# Changing an antibody Fv against a bacterial dirigent protein

The target was a bacterial dirigent protein, or possibly one domain of it. Its site spanned a short helix, several strands and neighbouring loops, with basic side chains set among aromatic ones.

Target sequence: MAFGNNDLWVGGLGDGGVILADSRFVKSDGSIGWKFGWWRIVSGTLTITGRRLDAHGPPPRASVPDGYGSRGFQATGVYFPTEGCWEVTGTVGGSELTFVTFVLRT

Starting Fv: VH: EVQLVESGGVLVKPGGSLKLSCAASGFTFSDYAMSWVRQTPEKRLEWVATILSFGGATYYTDDVKGRFTVSRDNARNNLFLQMSHLRSEDTGIYYCSRLEWMTGALFWGRGTTLTVSS VL: DIQMTQSPTSLSVSVGETVTITCRISENTDGDLAWYQQKEGKSPQLLVYANKFLADGVPSRFSGSGSGTQYSLKINSLQSEDFGNYYCQHNGFYLVTFGGGTKVEIK

The two are predicted to dock like this:
């Protein structure tokens, strides 16, 4: 499922915005890692930020690896410290796209 | 049963051109990114190229940029590698591979052997 | 660019011995590490994915471990069918890197 605006799109969201992560997606630091693909209609470096919505806690980490150029597809990883309800924002230049996901351990 | 069957590897002189093919079956080809990986005579594995399932974006190792083109035909479940300006260093076994999005793991084909020699 | 250093380059061992192969990555990326076995005349086959999970059908004498920049493949009580070449692989989201390989051969 893809979600976006005139400038930026994201895929990799689960059904109904729910990520069901089994032990394969748990990283060595205990965070839950999930891959999202972004499509940049505008050119620039993608940056990713986030915050927890359902409790106080630290923001997720993000990985935006080199090799994808300044436009088009960008593979990413987002690493959530815990289960919960999370807001994620991707930004390219002055354009941004925000989504909400529920992250659950199974 | 998932299968990847490569073909087209032959003896070619330096400077020559060649197109490799890979026939895929047993899975929904259009859902997967696909890669070419080569194995040198010294048994090193070298990633060559990746083509995404959607958008058709392509990525190449530096050594082959400008000489190799990866492409796919999703209607016929085929992956291709067009090679030009071949060098002796391109000699090896070329594997078609399916790339698992979430883990990065590869499923490997049978391989096809390219020899670039006078 | 990601550099991967796999060691040792070769091992000469007897059946029943325990073997450890290591793979060091030049930087801590958040990608996953896989291990492959290649027997003579065959294509590589997946042994371990996501650092420590065995692929279907892989015997429990194989195990993967590690995190950050250092990872290991362990073969407990090596069997005669385990001789061959072993490779680690890191995937930075479609940009694939391999270790240099380890030949495991009979002593």
């Amino acid at each position: 499922m893809a979600f976006g605006n005139n400038d930026l799109w994201v895929g990799g969201l689960g059904d109904g915005g729910v990520i069901l992560a089994d032990s394969r997606f748990v990283k060595s630091d205990g965070s839950i890692g999930w891959k999202f693909g972004w499509w940049r209609i505008v050119s620039g470096t993608l940056t990713i930020t986030g915050r927890r919505l359902d409790a106080h806690g630290p923001p997720p980490r993000a990985s935006v690896p080199d090799g994808y150029g300044s436009r088009g597809f960008q593979a990413t990883g987002v690493y959530f410290p815990t289960e919960g309800c999370w807001e994620v924002t991707g930004t390219v230049g002055g354009s941004e796209l925000t989504f909400v996901t529920f992250v659950l351990r199974t | 049963e998932v299968q990847l069957v490569e073909s087209g590897g032959v003896l070619v002189k330096p400077g020559g051109s060649l197109k490799l093919s890979c026939a895929a079956s047993g899975f929904t080809f259009s859902d997967y990114a696909m890669s070419w990986v080569r194995q040198t005579p010294e048994k090193r594995l070298e990633w060559v190229a990746t083509i995404l399932s959607f958008g058709g974006a392509t990525y190449y190792t530096d050594d082959v940029k400008g000489r190799f083109t990866v492409s796919r035909d999703n209607a016929r479940n085929n992956l291709f590698l067009q090679m030009s300006h071949l060098r002796s260093e391109d000699t090896g076994i070329y594997y078609c591979s399916r790339l698992e999005w979430m883990t990065g793991a590869l499923f490997w084909g049978r391989g096809t052997t390219l020899t670039v020699s006078s | 660019d990601i550099q991967m250093t796999q060691s040792p380059t070769s091992l000469s061992v007897s059946v029943g011995e325990t073997v450890t192969i290591t793979c060091r990555i030049s930087e801590n990326t958040d990608g996953d590490l896989a291990w492959y076995q290649q027997k003579e005349g065959k294509s590589p086959q997946l042994l371990v994915y996501a650092n420590k999970f065995l692929a279907d059908g892989v015997p429990s004498r194989f195990s993967g471990s590690g995190s950050g920049t250092q990872y290991s493949l362990k073969i407990n009580s090596l069997q005669s069918e385990d001789f061959g070449n072993y490779y680690c692989q890191h995937n930075g989201f479609y940009l694939v890197t391999f270790g240099g390989g380890t030949k495991v051969e009979i002593k």

All structures and effects described here were computed, with outcomes judged at the predicted interface, and none was measured. Numbering runs sequentially along each chain. Binder residues carry a VH or VL label, and unlabelled residues belong to the target. Each round was compared with the baseline, the best design up to that point.

## Round 1: VH p.Trp101Phe + VL p.Asn91Asp + VL p.Tyr94Phe

Predicted binding was improved, and this variant became the baseline. In CDR-L3, VL Asn91 had made no steady contact, whereas VL Asp91 formed a salt bridge with Lys35. In CDR-H3, VH Phe101 kept the tryptophan's packing and backbone hydrogen bond with Lys35 but gave up Phe36, Phe73 and Ala75. VL Phe94 lay against Phe73, as the tyrosine had. The new charge pair was a plausible source of the gain, although this round could not separate the changes.

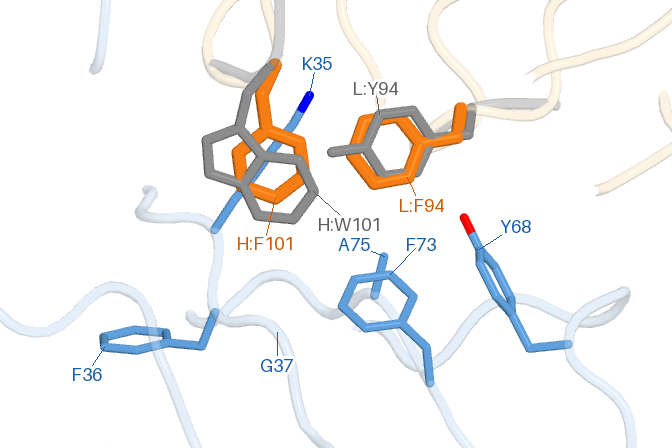
VH p.Trp101Phe and VL p.Tyr94Phe near Lys35, Phe36 and Phe73, with old side chains gray, new ones orange and target residues blue. These views use one predicted model apiece and draw its polar contacts as dashes; some don't hold up in repeat predictions, and the text doesn't count them.

## Round 2: VL p.Phe93Ser

The result was a large predicted loss, and the baseline stood. The CDR-L3 ring of VL Phe93 had rested on Lys35, Pro65, Ala75 and Thr76. With serine there, the complex could not be modelled with confidence. A small polar side chain probably left too much of this patch uncovered.

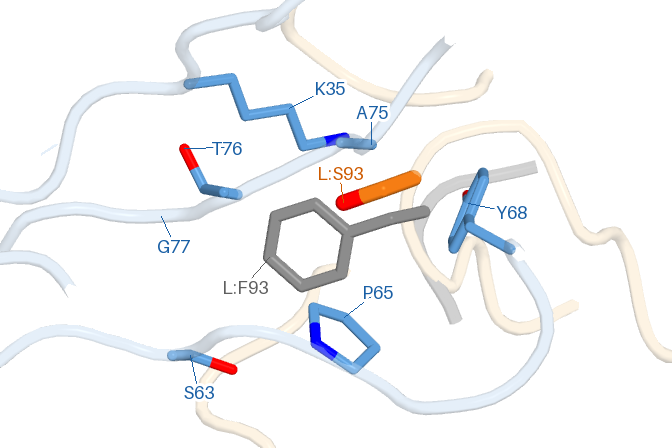
VL p.Phe93Ser with Lys35, Pro65, Ala75 and Thr76.

## Round 3: VH p.Met102Gln

This change improved predicted binding and was carried forward. Like the methionine, VH Gln102 in CDR-H3 packed against Phe25, Trp34 and Lys35, but it also hydrogen-bonded to the Lys35 backbone. Glutamine has a similar reach and ends in an amide, which apparently suited a backbone group beside aromatic rings. Elsewhere, VL Asp30 gained a hydrogen bond to Ser63.

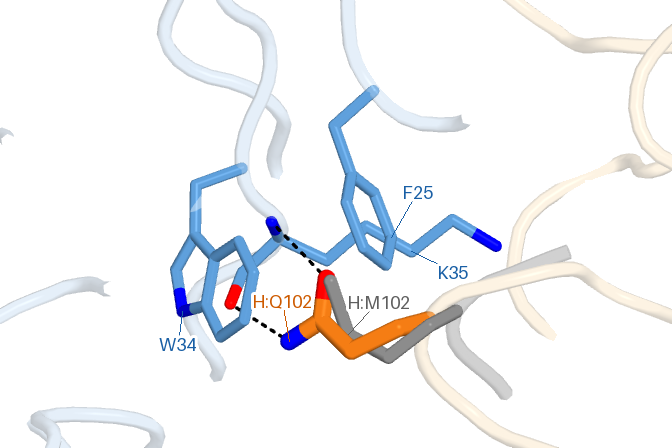
VH p.Met102Gln with Phe25, Trp34 and Lys35.

## Round 4: VL p.Asp30Asn

Predicted binding was reduced, so the aspartate stayed. In CDR-L1, VL Asp30 had formed a salt bridge with Arg61 and contacted Ser63 and Tyr79. Asparagine kept the Tyr79 contacts, lost Ser63 and offered Arg61 only a neutral hydrogen bond. Since the two side chains are nearly the same shape, the missing charge was the likely cause.

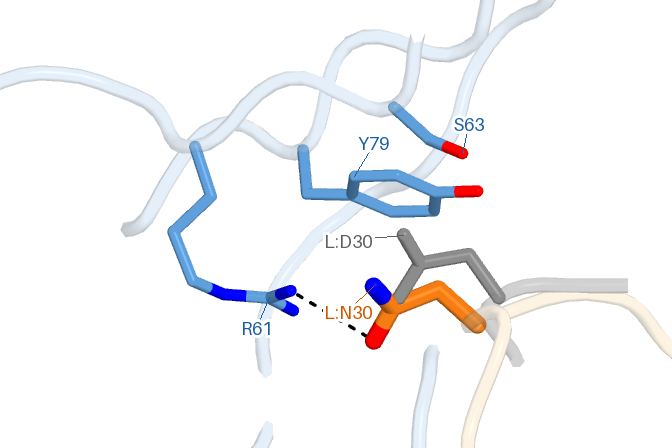
VL p.Asp30Asn with Arg61, Ser63 and Tyr79.

## Round 5: VH p.Phe101Ile

Isoleucine brought a predicted loss and was dropped. The backbone hydrogen bond to Lys35 survived, but the side chain no longer packed on that lysine, and VL Asp30 lost its packing on Ser63. A flat ring seemed to cover the lysine's hydrocarbon stem better than a shorter, branched group.

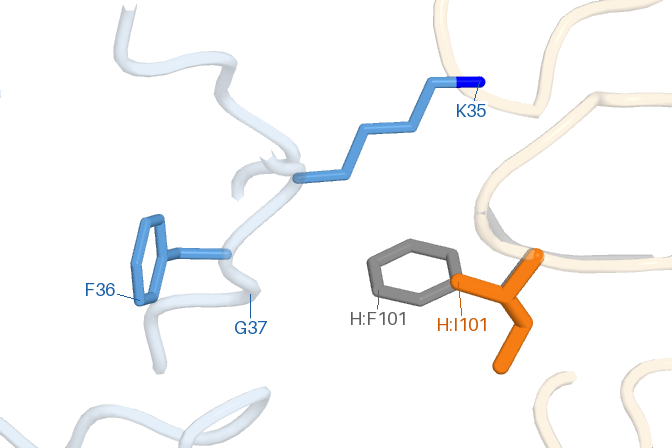
VH p.Phe101Ile with Lys35, Phe36 and Gly37.

## Round 6: VH p.Phe54Tyr

Predicted binding was essentially unchanged, and the baseline was kept. Either ring at this CDR-H2 position only grazed Trp39, so the added hydroxyl probably had little to engage.

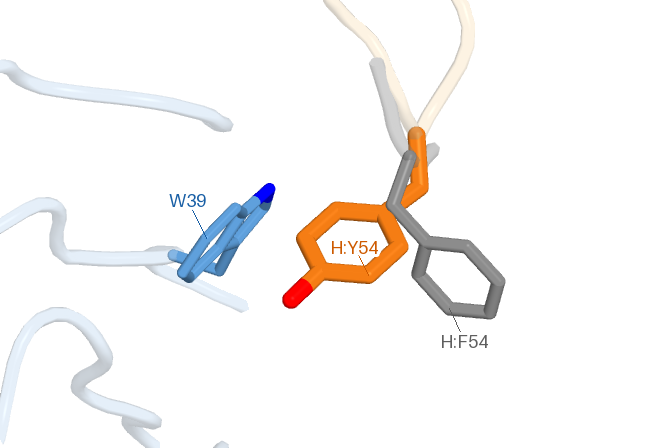
VH p.Phe54Tyr beside Trp39.

## Round 7: VH p.Phe54Met + VH p.Gln102Gly + VL p.Tyr49Trp

Together these changes sharply reduced predicted binding, and none was kept. No reliable binding arrangement emerged, so the new contacts could not be read. Glycine removed the VH Gln102 side chain that had engaged Phe25, Trp34 and Lys35, making it a reasonable suspect. However, tryptophan also added bulk where framework residue VL Tyr49 had met Arg24, and methionine replaced the ring near Trp39, so the cause remained open.

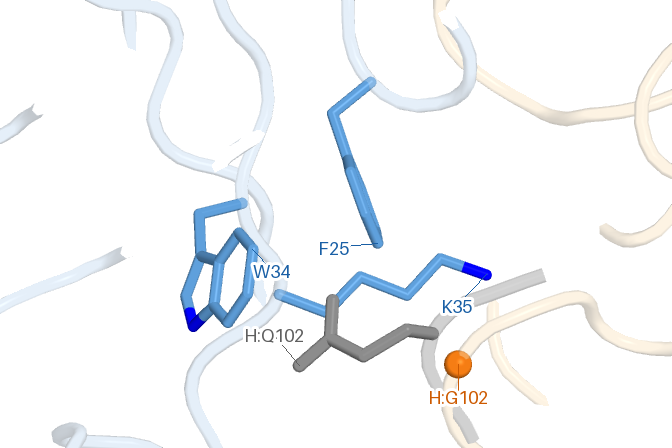
VH p.Gln102Gly with Phe25, Trp34 and Lys35.

## Round 8: VH p.Tyr59Phe + VL p.Asp32Leu + VL p.Tyr49Phe

A large predicted loss followed, leaving the baseline in place. Both new phenylalanines preserved their packing, VH Phe59 in CDR-H2 on Tyr68 and Phe73, and VL Phe49 on Arg24. VH Ala57 also reached Phe73. In CDR-L1, however, VL Leu32 hardly met Lys27, with which the aspartate had formed a salt bridge. Losing that charge pair was the likeliest explanation, though it was not tested alone.

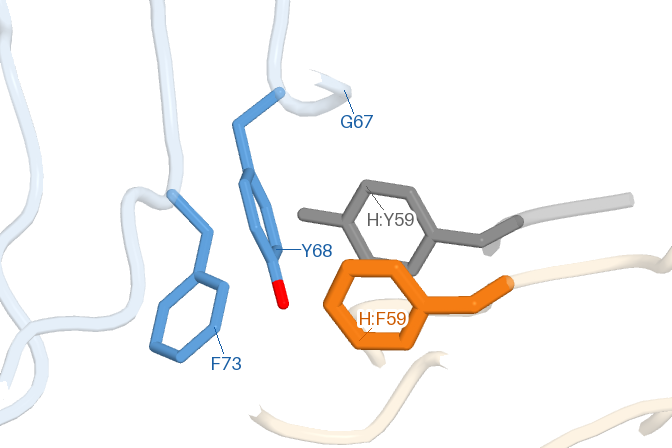
VH p.Tyr59Phe with Gly67, Tyr68 and Phe73.

## Round 9: VH p.Tyr59Asn

This left predicted binding about the same, and tyrosine was retained. VH Asn59 lost Phe73 and only brushed Tyr68, while VH Ala57 picked up contact with Phe73. The backbone hydrogen bond from VH Phe101 to Lys35 and the packing of VL Leu95 on Gly67 also disappeared. The contacts did not fully explain the tolerance, but a ring here appeared dispensable.

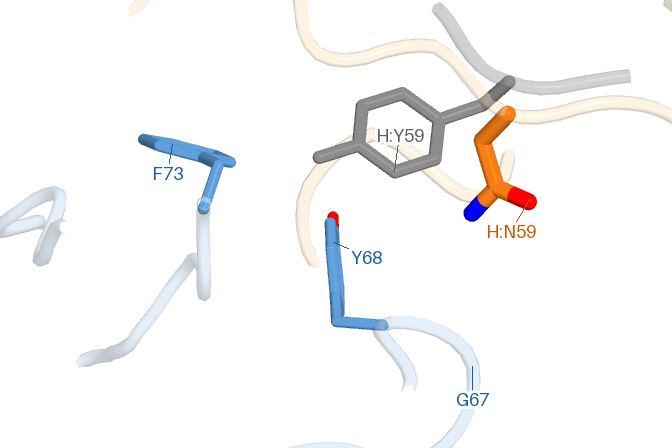
VH p.Tyr59Asn with Gly67, Tyr68 and Phe73.

## Round 10: VH p.Leu52Phe

There was no clear predicted gain or loss, so the baseline held. In CDR-H2, VH Leu52 had touched Phe73, and the larger ring reached Tyr68 as well. VH Tyr59 gained a hydrogen bond to the Phe73 backbone, but VH Phe101 lost its backbone bond to Lys35, and VL Phe93 traded Ala75 for Ser63. These shifts may have cancelled out.

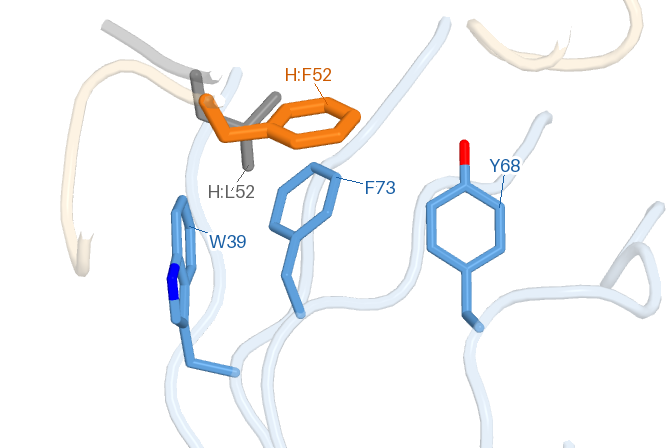
VH p.Leu52Phe with Trp39, Tyr68 and Phe73.

## Round 11: VH p.Gln102Trp

Predicted binding was greatly reduced, and glutamine remained. VH Trp102 still packed on Phe25, Trp34 and Lys35 but lacked the hydrogen bond to the Lys35 backbone. Methionine had also lacked that bond and fared less well than glutamine. The size of this loss suggested that the rigid, bulky indole fitted poorly too.

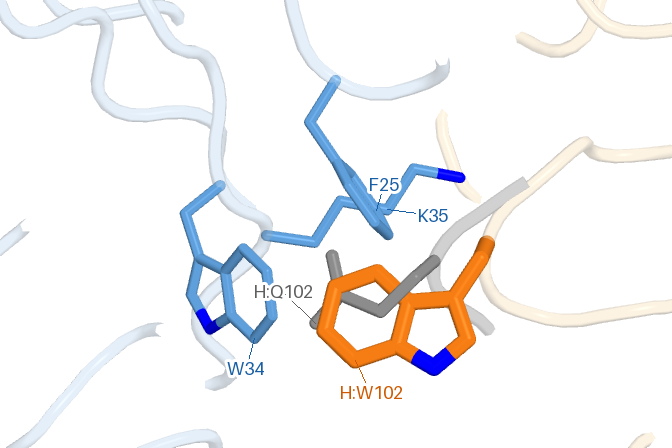
VH p.Gln102Trp with Phe25, Trp34 and Lys35.

## Round 12: VL p.Asp91Tyr

The change produced a predicted loss and was set aside. VL Tyr91 packed against Lys35 in place of the salt bridge. Nearby contacts shuffled: VH Gln102 gained a backbone hydrogen bond to Lys35 as VH Phe101 lost its own, and VL Asp30 loosened around Ser63 and Tyr79. New packing by VH Ala57 on Phe73 and VL Ala50 on Arg24 did not compensate. This position seemed better used to pair with the lysine's charge.

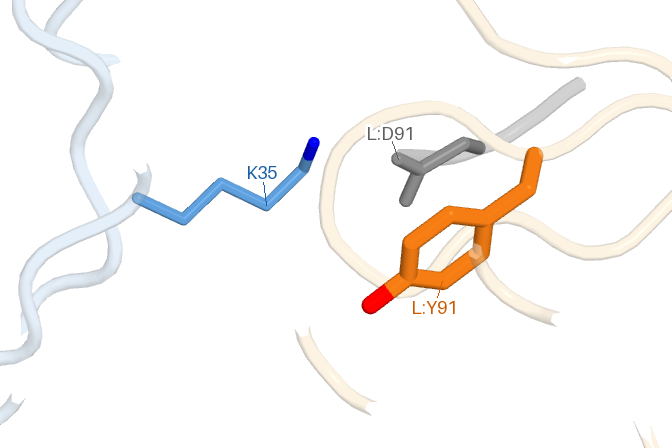
VL p.Asp91Tyr beside Lys35.

## Round 13: VH p.Gln102Ser + VL p.Asp91Trp + VL p.Phe93Asn

This combination caused a large predicted loss and was discarded. The model could not place the Fv confidently. Every replaced residue had engaged Lys35: VH Gln102 at its backbone, VL Asp91 through charge and VL Phe93 through packing. The failure fitted earlier losses at these positions but could not be assigned to one change.

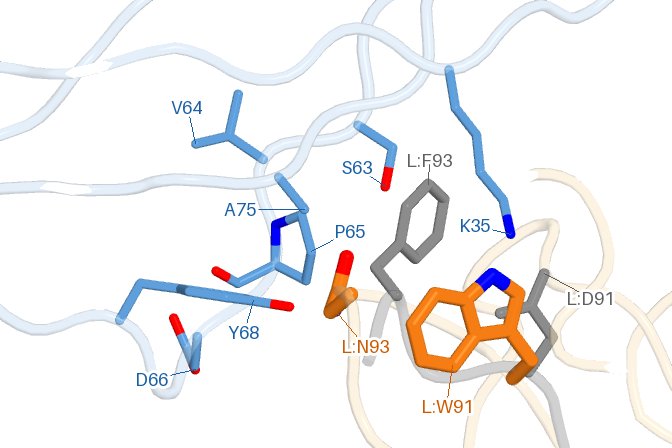
VL p.Phe93Asn and VL p.Asp91Trp near Lys35, Pro65, Tyr68 and Ala75, with the variant laid onto the earlier design's pose.

## Round 14: VL p.Gly31Asp

A predicted gain made this variant the baseline. VL Gly31 in CDR-L1 had lacked any steady contact, whereas VL Asp31 packed on Lys27 and hydrogen-bonded to both the side chain and backbone of Ser28. VL Asp32 added a salt bridge to Lys35. VL Asp30 gained a backbone hydrogen bond to Lys27 while losing Ser63 and its backbone bond to Tyr79. The gain probably reflected both the new side chain and the resettling of its acidic neighbours.

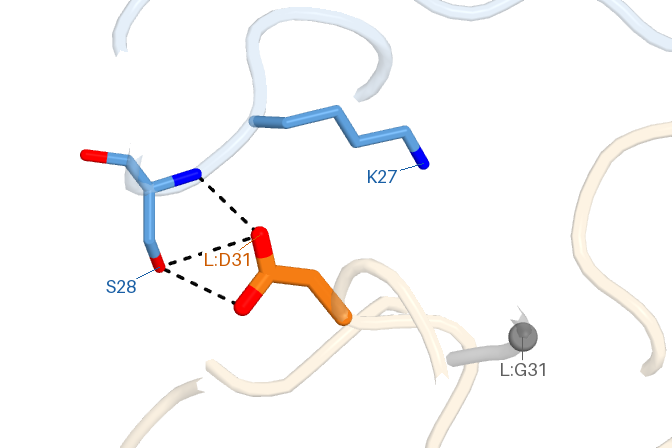
VL p.Gly31Asp with Lys27 and Ser28, with the old binder laid onto the new pose.

## Round 15: VL p.Leu95Arg

Arginine reduced predicted binding, and leucine was kept. VL Leu95 in CDR-L3 had packed on Gly67 and Tyr68, whereas VL Arg95 lost Tyr68 and scarcely reached Gly67. VL Phe94 gained contact with Ala75, which was not enough. A long, charged side chain apparently suited this loop surface less well than a compact hydrophobic one.

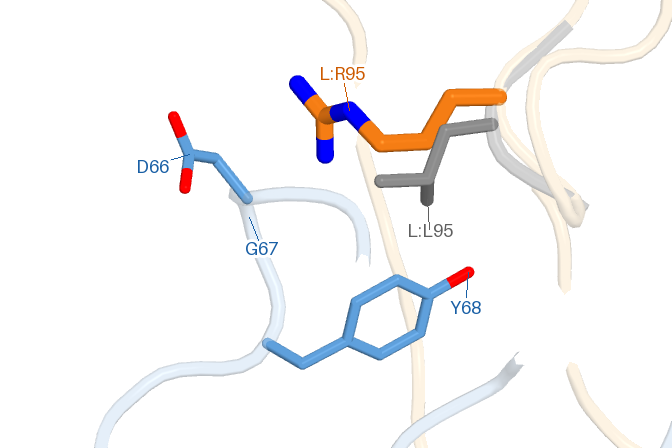
VL p.Leu95Arg with Asp66, Gly67 and Tyr68.

## The final design

The best design came from round 14 and carried VH p.Trp101Phe + VH p.Met102Gln + VL p.Gly31Asp + VL p.Asn91Asp + VL p.Tyr94Phe. Its predicted binding was greatly improved over the start, and its interface was modelled with confidence.

Final Fv: VH: EVQLVESGGVLVKPGGSLKLSCAASGFTFSDYAMSWVRQTPEKRLEWVATILSFGGATYYTDDVKGRFTVSRDNARNNLFLQMSHLRSEDTGIYYCSRLEFQTGALFWGRGTTLTVSS VL: DIQMTQSPTSLSVSVGETVTITCRISENTDDDLAWYQQKEGKSPQLLVYANKFLADGVPSRFSGSGSGTQYSLKINSLQSEDFGNYYCQHDGFFLVTFGGGTKVEIK

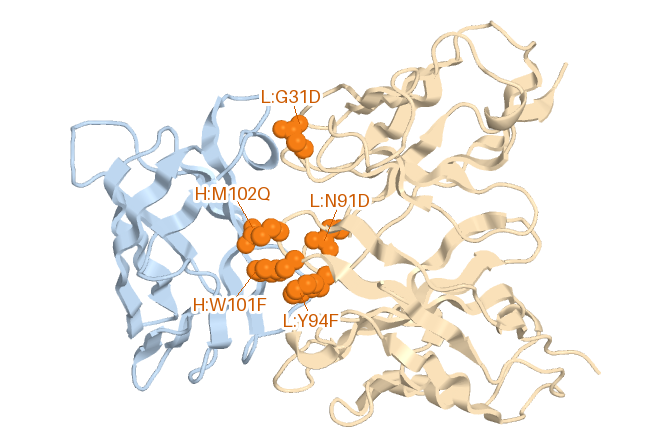
The whole final complex, with the target pale blue, the binder pale orange and side chains that differ from the start as orange spheres.

## What this target wants from a binder

The predictions favored surrounding Lys35 with complementary chemistry: carboxylates at VL 32 and VL 91 for its charge, rings at VH 101 and VL 93 for its stem, and glutamine at VH 102 for its backbone. VL Phe93 also covered the patch around Pro65, Ala75 and Thr76.

They also favored an acidic CDR-L1, with VL Asp30 paired to Arg61, VL Asp31 bonded to Ser28 and VL Asp32 paired to Lys27. Leucine suited VL 95, against Gly67 and Tyr68. The single changes tried at VH 52, 54 and 59 made little difference.

The predictions argued against neutralizing VL Asp30 or VL Asp91, shrinking VL Phe93 to a small polar residue, and placing isoleucine at VH 101, tryptophan at VH 102 or arginine at VL 95.